# Mutations in a minibinder against an anti-sigma factor antagonist

Target, an anti-sigma factor antagonist from the PVC group: MEVDVADRRNDNSLTVTSRPQGQAMVVTPVGDVDLTASPLLRQELKKVQGARPGRIIVDLGQVGYMDSSGLATLVEAMQQARKTGARIVLCALTSRVRSIIEIARLDSVFVIAGTVDESLTA

Starting binder: HKKTYMKTEILIRDKKTGKLINRLDHLEDKNGDAKVKGFKDGKKFRKFPNEGKIDLKILIEVLKAILPDDEVLTVEDKGEYEEEEN

The two are predicted to dock like this:
């Protein structure tokens, strides 16, 4: 029996949306990406990648915090994009998110841009 | 006063030359809270006083997943490590 507690939908929950923009899909998480919340980002990235877009933009401008589970989620998305030939771009990194990305050396393997607009051609 | 951590070194080397490219020191306290210090090419990269949780296993997995084919990653358990507070 699966005990999925609906009251775990608390006020600090991450929300993740996506929208088309040109030939890209823009994925926008809002909130913290931690162990509890990272499955929401994973789920939205999987949905977006299932549509086989040529470009995926992850707008991190509303993400104030990310832990190692968030890093793993981004790496999984990058690996899937490589398999499908899609480009993945991270943009609008906050200072705390930039710090953990640099710890994990993800700044050496991700295309990082300042804005969504810049990410369309990065 | 001194604070005690369990220290793990993550070492990244060039496969052909054996030269150390990067070292990350993962320091975990009794409560499971951790910080990571990075060193690149013999130079202190920077201290990351991360307020969040940096799980060692997940960090190693992430680093391995992005590791270039011409680099190798090794992990060394260094045991207890003491650092001056403030």
């Amino acid at each position: 029996m699966e005990v999925d507690v609906a009251d775990r939908r608390n006020d600090n929950s991450l929300t993740v949306t996506s929208r088309p923009q040109g030939q890209a899909m823009v994925v926008t998480p809002v909130g913290d990406v931690d162990l509890t919340a990272s499955p929401l980002l994973r789920q939205e990235l999987k949905k977006v990648q299932g549509a086989r877009p040529g470009r995926i933009i992850v707008d991190l401008g509303q993400v104030g915090y990310m832990d190692s589970s968030g890093l793993a989620t981004l790496v999984e998305a990058m690996q899937q994009a490589r398999k499908t030939g899609a480009r993945i771009v991270l943009c609008a990194l906050t200072s705390r998110v930039r710090s953990i990305i640099e710890i994990a050396r993800l700044d050496s393997v991700f295309v990082i841009a300042g804005t969504v607009d810049e990410s369309l051609t990065a | 006063h001194k604070k005690t951590y369990m220290k793990t070194e993550i070492l990244i080397r060039d496969k052909k030359t054996g030269k150390l490219i990067n070292r990350l020191d993962h320091l975990e306290d009794k409560n499971g809270d951790a910080k990571v210090k990075g060193f690149k090419d013999g130079k202190k990269f920077r201290k990351f006083p991360n307020e969040g949780k940096i799980d060692l296993k997940i960090l190693i997995e992430v680093l391995k997943a992005i590791l270039p084919d011409d680099e190798v990653l090794t992990v060394e358990d260094k045991g207890e490590y003491e650092e001056e507070e403030n």

All structures and binding outcomes described here were predicted by computer, not measured.

## Asp29Asn

Asp29, in the binder's second strand, had no stable contact with the target. Its mutation to asparagine was predicted to be beneficial, and this candidate became the parent sequence. Asn29 made no stable contact either, so the interface did not explain the gain.

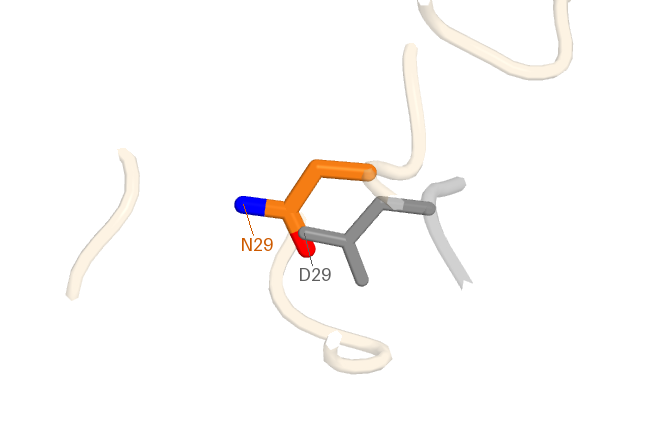
Asp29Asn, with the old side chain in gray and the new in orange; target residues, otherwise blue, are too distant to appear. Only one of the repeated predictions is pictured each time, with dashes for its possible hydrogen bonds; the text counts only contacts that most of the models share.

## Gly38Phe and Phe48Met

Gly38 in strand 3 grazed target Ile103, while Phe48 in strand 4 had no consistent partner. Computed binding fell sharply when both were mutated, and the pair was dropped. Phe38 lay against target Ile103 and Arg105, and Met48 against Ile100 and Ile103. Crowding at position 38 or loss of the ring at 48 may have outweighed these added contacts.

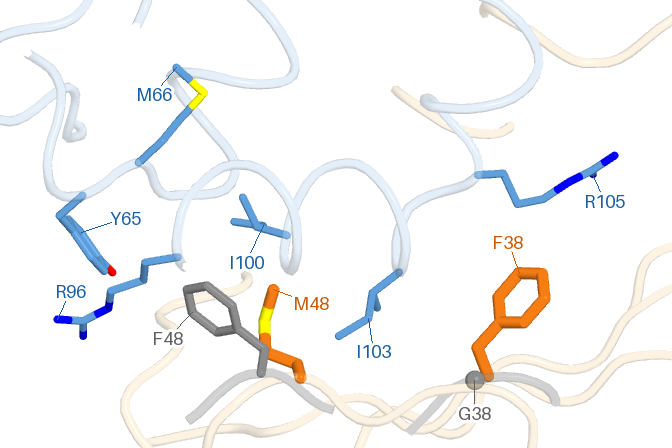
Gly38Phe and Phe48Met, with target residues including Ile100, Ile103 and Arg105.

## Leu63Lys

Leu63, in the binder's helix, rested against target Ala104 and Arg105. The lysine candidate ranked lower and was set aside. Lys63 hydrogen-bonded to the Ala104 backbone, but the binder shifted, and its Ile12 and Ile66 lost contact with Arg105. A positive charge was probably unwelcome in a nonpolar contact beside an arginine.

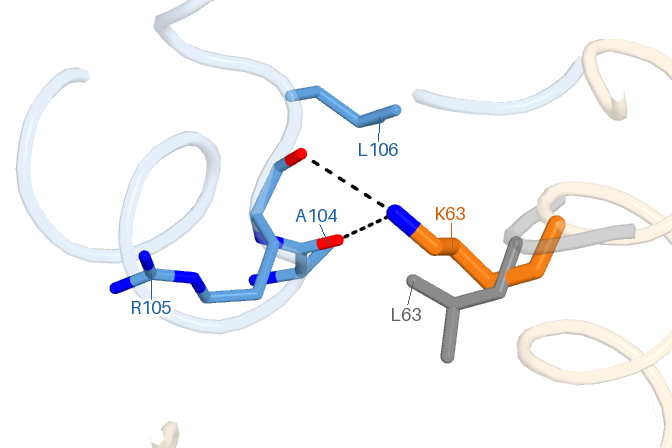
Leu63Lys beside target Ala104, Arg105 and Leu106.

## Glu51Phe and Asp55Gln

Glu51, in a binder loop, formed a salt bridge with target Arg96, and Asp55 in the helix made a backbone hydrogen bond to target Ser68. With both mutations the modelled interaction became much stronger, and both were carried forward.

Phe51 traded the salt bridge for contact with target Ile100, while Gln55 hydrogen-bonded to Asp67 and Ser68. Binder Phe45, Arg46 and Phe48 also gained contacts along the target helix bearing Ile100. Covering nonpolar surface plausibly repaid the lost ion pair, although this candidate alone could not apportion the credit.

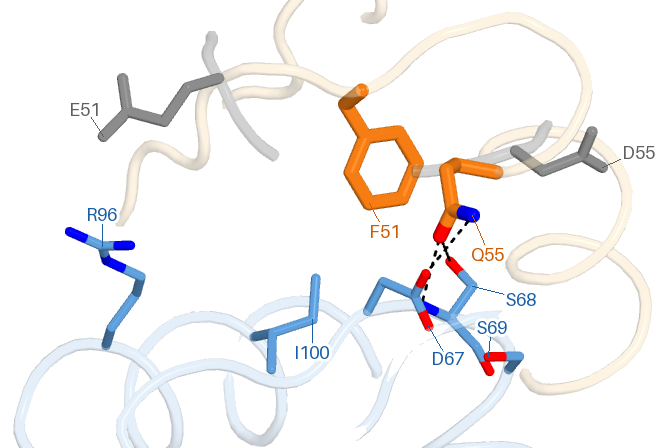
Glu51Phe and Asp55Gln with target Asp67, Ser68, Ser69, Arg96 and Ile100.

## Lys47Glu

Lys47 in strand 4 only brushed target Ser99 and Ile103. Glutamate raised computed binding and joined the parent sequence. Its contacts stayed marginal, but binder Asn50 gained a backbone hydrogen bond to target Tyr65. The reversed charge may have better suited a target face bearing Arg96 and Arg105.

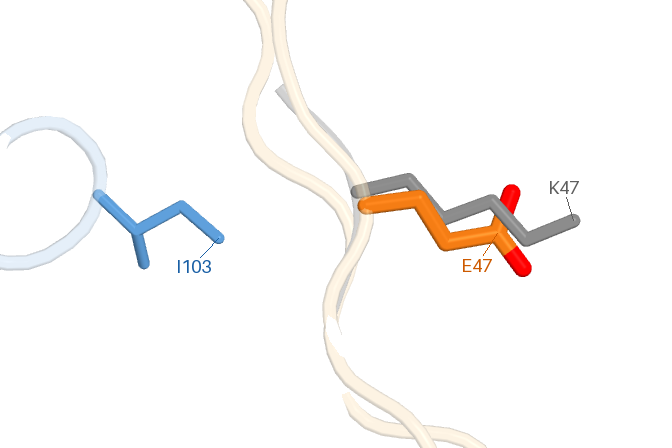
Lys47Glu near target Ile103.

## Leu24Val

Leu24 in strand 2 leaned on target Ile103. The valine candidate ranked higher and became the parent sequence. Val24 touched the same residue, so the contacts offered no explanation, though valine's preference for β-strands may have helped.

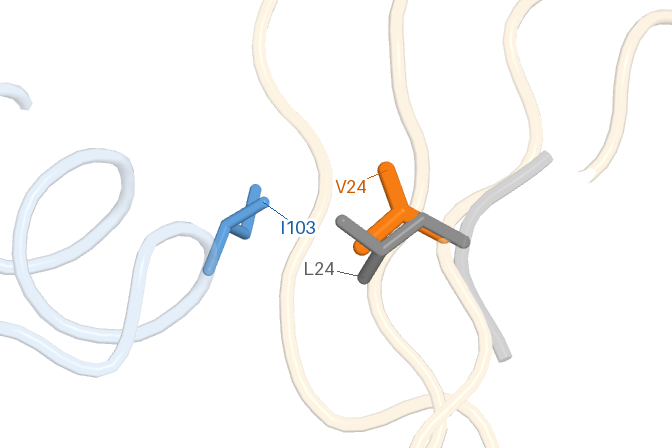
Leu24Val beside target Ile103.

## Phe48Tyr

In the parent sequence, Phe48 now sat among target Tyr65, Arg96 and Ile100. Tyrosine was predicted to be neutral and was not adopted. It kept those contacts and added a hydrogen bond to the target Met66 backbone, which perhaps only repaid the cost of stripping water from the hydroxyl.

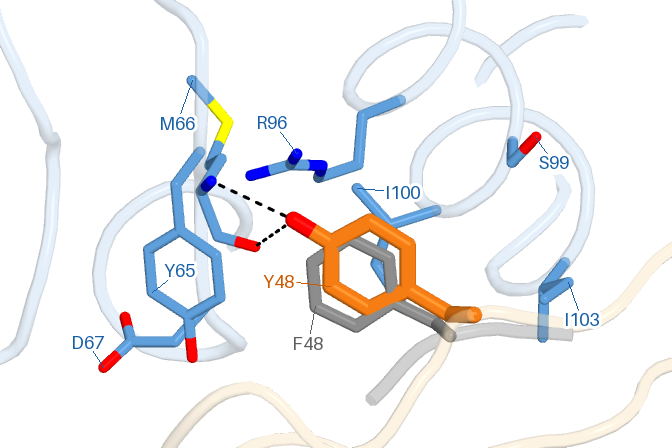
Phe48Tyr among target residues including Tyr65, Met66, Arg96 and Ile100.

## Val24Phe and Phe45Lys

Binder Val24 touched target Ile103, and Phe45 in strand 4 covered Glu102 and Ile103. The double mutant ranked far lower and was discarded. Both new residues reached Ile103, but binder Arg46 lost its salt bridge to Glu102, and binder Phe48 left target Tyr65 and Arg96 for Ser99 and Ile103. Extra bulk at 24, the lost ring at 45, or both may have unseated strand 4.

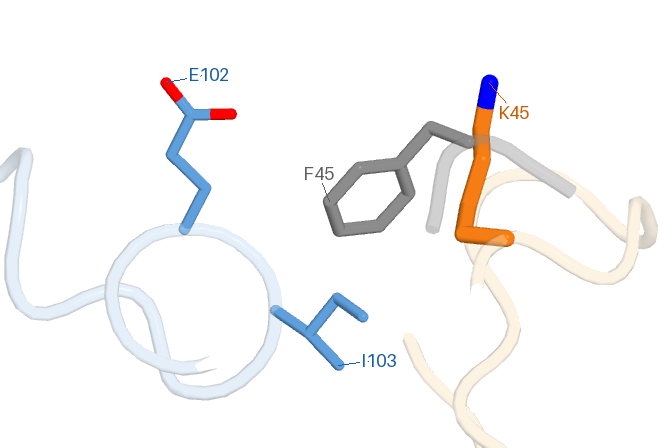
Phe45Lys with target Glu102 and Ile103.

## Gln55Asp

Binder Gln55 hydrogen-bonded to target Asp67 and, through its backbone, to Ser68. Restoring aspartate left computed binding about level, so glutamine stayed. Asp55 hydrogen-bonded to Ser68, perhaps offsetting repulsion from nearby Asp67. This tolerance suggested that Glu51Phe had supplied most of the earlier paired gain.

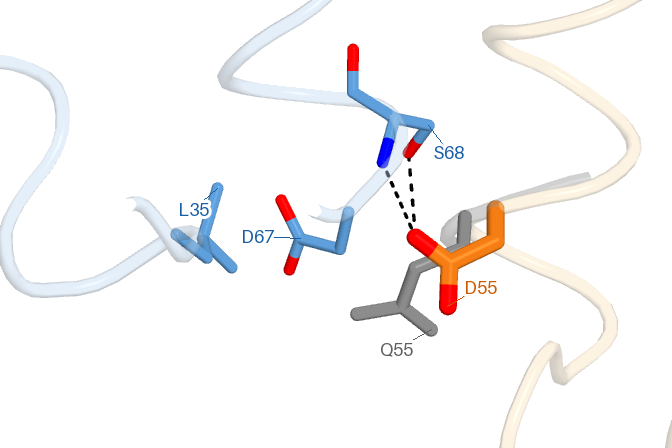
Gln55Asp with target Leu35, Asp67 and Ser68.

## Asn22Tyr and Phe48Pro

Asn22 in strand 2 scarcely reached target Arg105, whereas binder Phe48 contacted Tyr65, Arg96 and Ile100. Together the mutations were predicted to be strongly deleterious, and neither was kept. Tyr22 met target Ile103 and Arg105 and hydrogen-bonded to the Ile103 backbone, while Pro48 touched Ser99 and Ile103 instead of the ring's former partners. Proline, which disrupts strand hydrogen bonding, was the likelier cause, but was not tested alone.

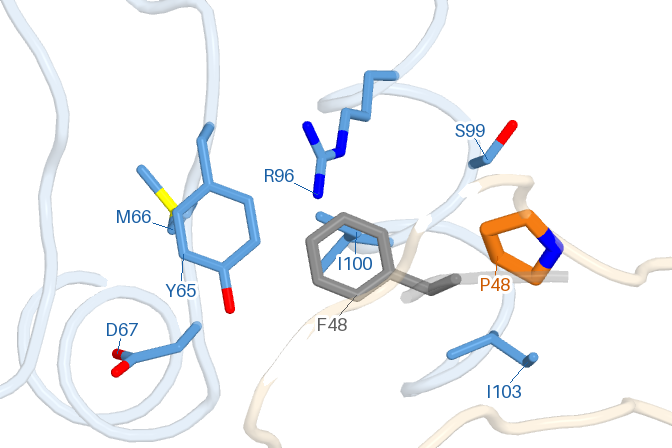
Phe48Pro among target residues including Tyr65, Arg96, Ser99, Ile100 and Ile103.

## Ala65Met

Ala65 in the binder's helix made glancing contact with target Val75 and Gln79. The methionine candidate ranked about the same, and alanine remained. Met65 settled against Val75, possibly too near the rim of the interface to matter.

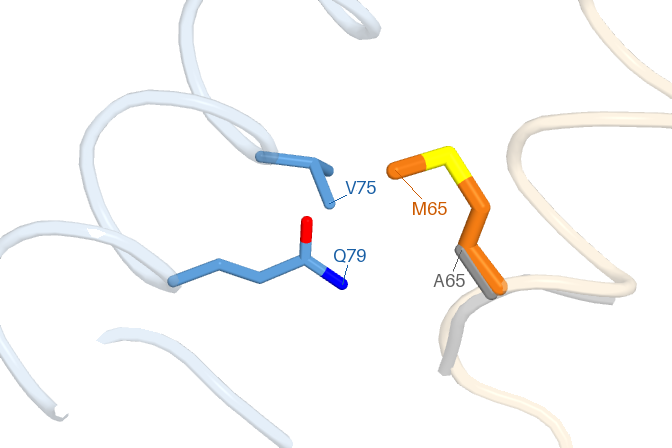
Ala65Met beside target Val75 and Gln79.

## Phe45Ser and Leu67Glu

Binder Phe45 lay over target Glu102 and Ile103, and Leu67, in a binder loop, skimmed Arg105. The modelled interaction weakened with these mutations, leaving the parent sequence unchanged. Neither new residue held a stable contact. Uncovering Ile103 was a plausible cause, though the new charge at 67 could have contributed.

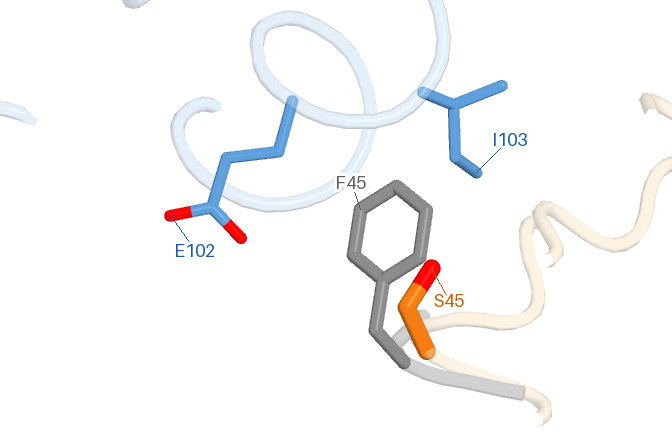
Phe45Ser with target Glu102 and Ile103.

## Arg46His

Arg46 in strand 4 ran alongside target Ser99, Glu102 and Ile103, forming a salt bridge with Glu102. Histidine was predicted to be neutral and was not retained. It kept the same neighbours, and its hydrogen bonds to Ser99 and Glu102 apparently compensated for the ion pair.

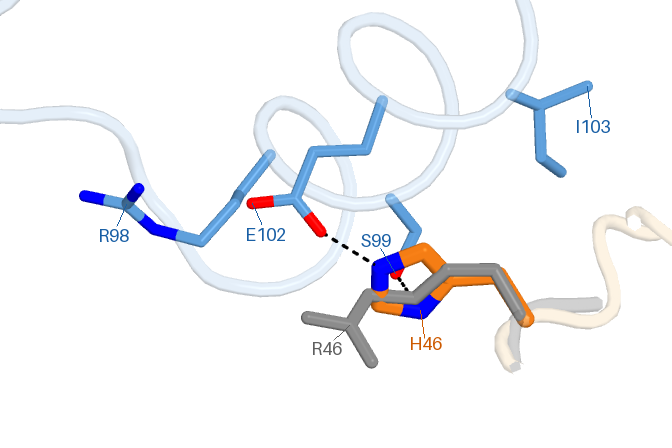
Arg46His with target Arg98, Ser99, Glu102 and Ile103.

## Ile54Val

Ile54 in the binder's helix lightly touched target Leu35. Computed binding hardly changed with valine, so isoleucine stayed. Val54 made fuller contact with Leu35, but the two branched, nonpolar side chains seemed interchangeable here.

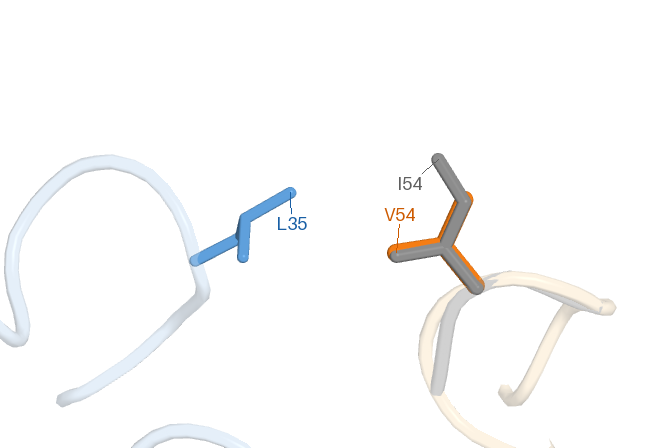
Ile54Val beside target Leu35.

## Leu63Asp

Binder Leu63 still nestled against target Ala104 and Arg105. With aspartate the modelled interaction became much weaker, and the candidate was rejected. Asp63 only just reached Ala104 and formed no salt bridge with Arg105. Since lysine had also ranked lower, the site appeared to favor nonpolar bulk over either charge.

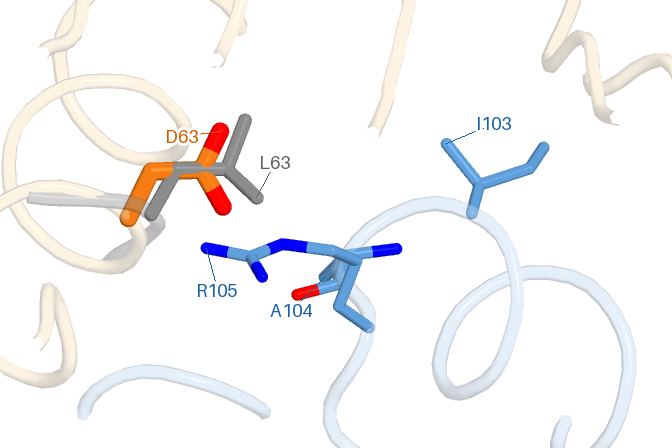
Leu63Asp with target Ile103, Ala104 and Arg105.

## Gln55Ile

Binder Gln55 lay against target Asp67 and hydrogen-bonded to it and to Ser68. Isoleucine lowered computed binding and was not kept. Ile55 preserved the backbone bond to Ser68 and reached target Leu35, but the Asp67 bond disappeared, as did contacts made by binder Phe45, Asn50 and Phe51. With glutamine and aspartate ranking alike, the position seemed to need a hydrogen-bonding side chain.

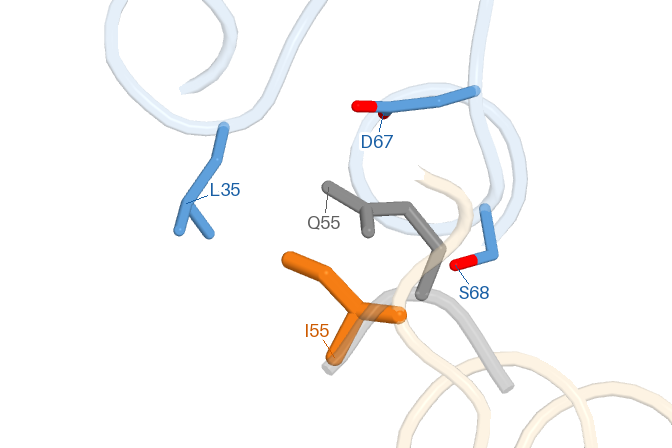
Gln55Ile with target Leu35, Asp67 and Ser68.

## The resulting design

The best design was the Leu24Val candidate, which also carried Asp29Asn, Lys47Glu, Glu51Phe and Asp55Gln. It ranked far above the start, and its interface was predicted with confidence.

Final binder: HKKTYMKTEILIRDKKTGKLINRVDHLENKNGDAKVKGFKDGKKFREFPNFGKIQLKILIEVLKAILPDDEVLTVEDKGEYEEEEN

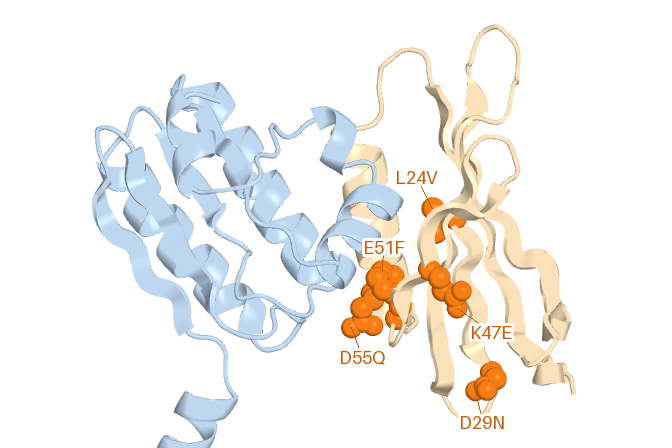
The final complex, with the target in pale blue, the binder in pale orange and side chains that differ from the start as orange spheres.

## What the predictions favored

The predictions favored nonpolar cover for target Ile100, Ile103 and Ala104. Binder Phe51 and an aromatic ring at 48 met Ile100, compact Val24 and Phe45 met Ile103, and Leu59 and Leu63 met Ala104. The evidence was most direct for Leu63, whereas support for the rings came largely from paired mutations. Binder Ile12, Ile58, Val62 and Ile66 extended the packing, and Glu71 formed a salt bridge with target Arg105, but like Leu59 these were never varied.

Near target Asp67 and Ser68, the predictions favored a polar side chain at binder position 55. They accepted arginine or histidine at 46, and preferred glutamate to lysine at 47 and asparagine to aspartate at 29. They argued against a charge at 63 or isoleucine at 55 and, less certainly, against removing the rings at 45 and 48 or adding large ones at 24 and 38. An extra contact or hydrogen bond was not in itself enough to raise computed binding.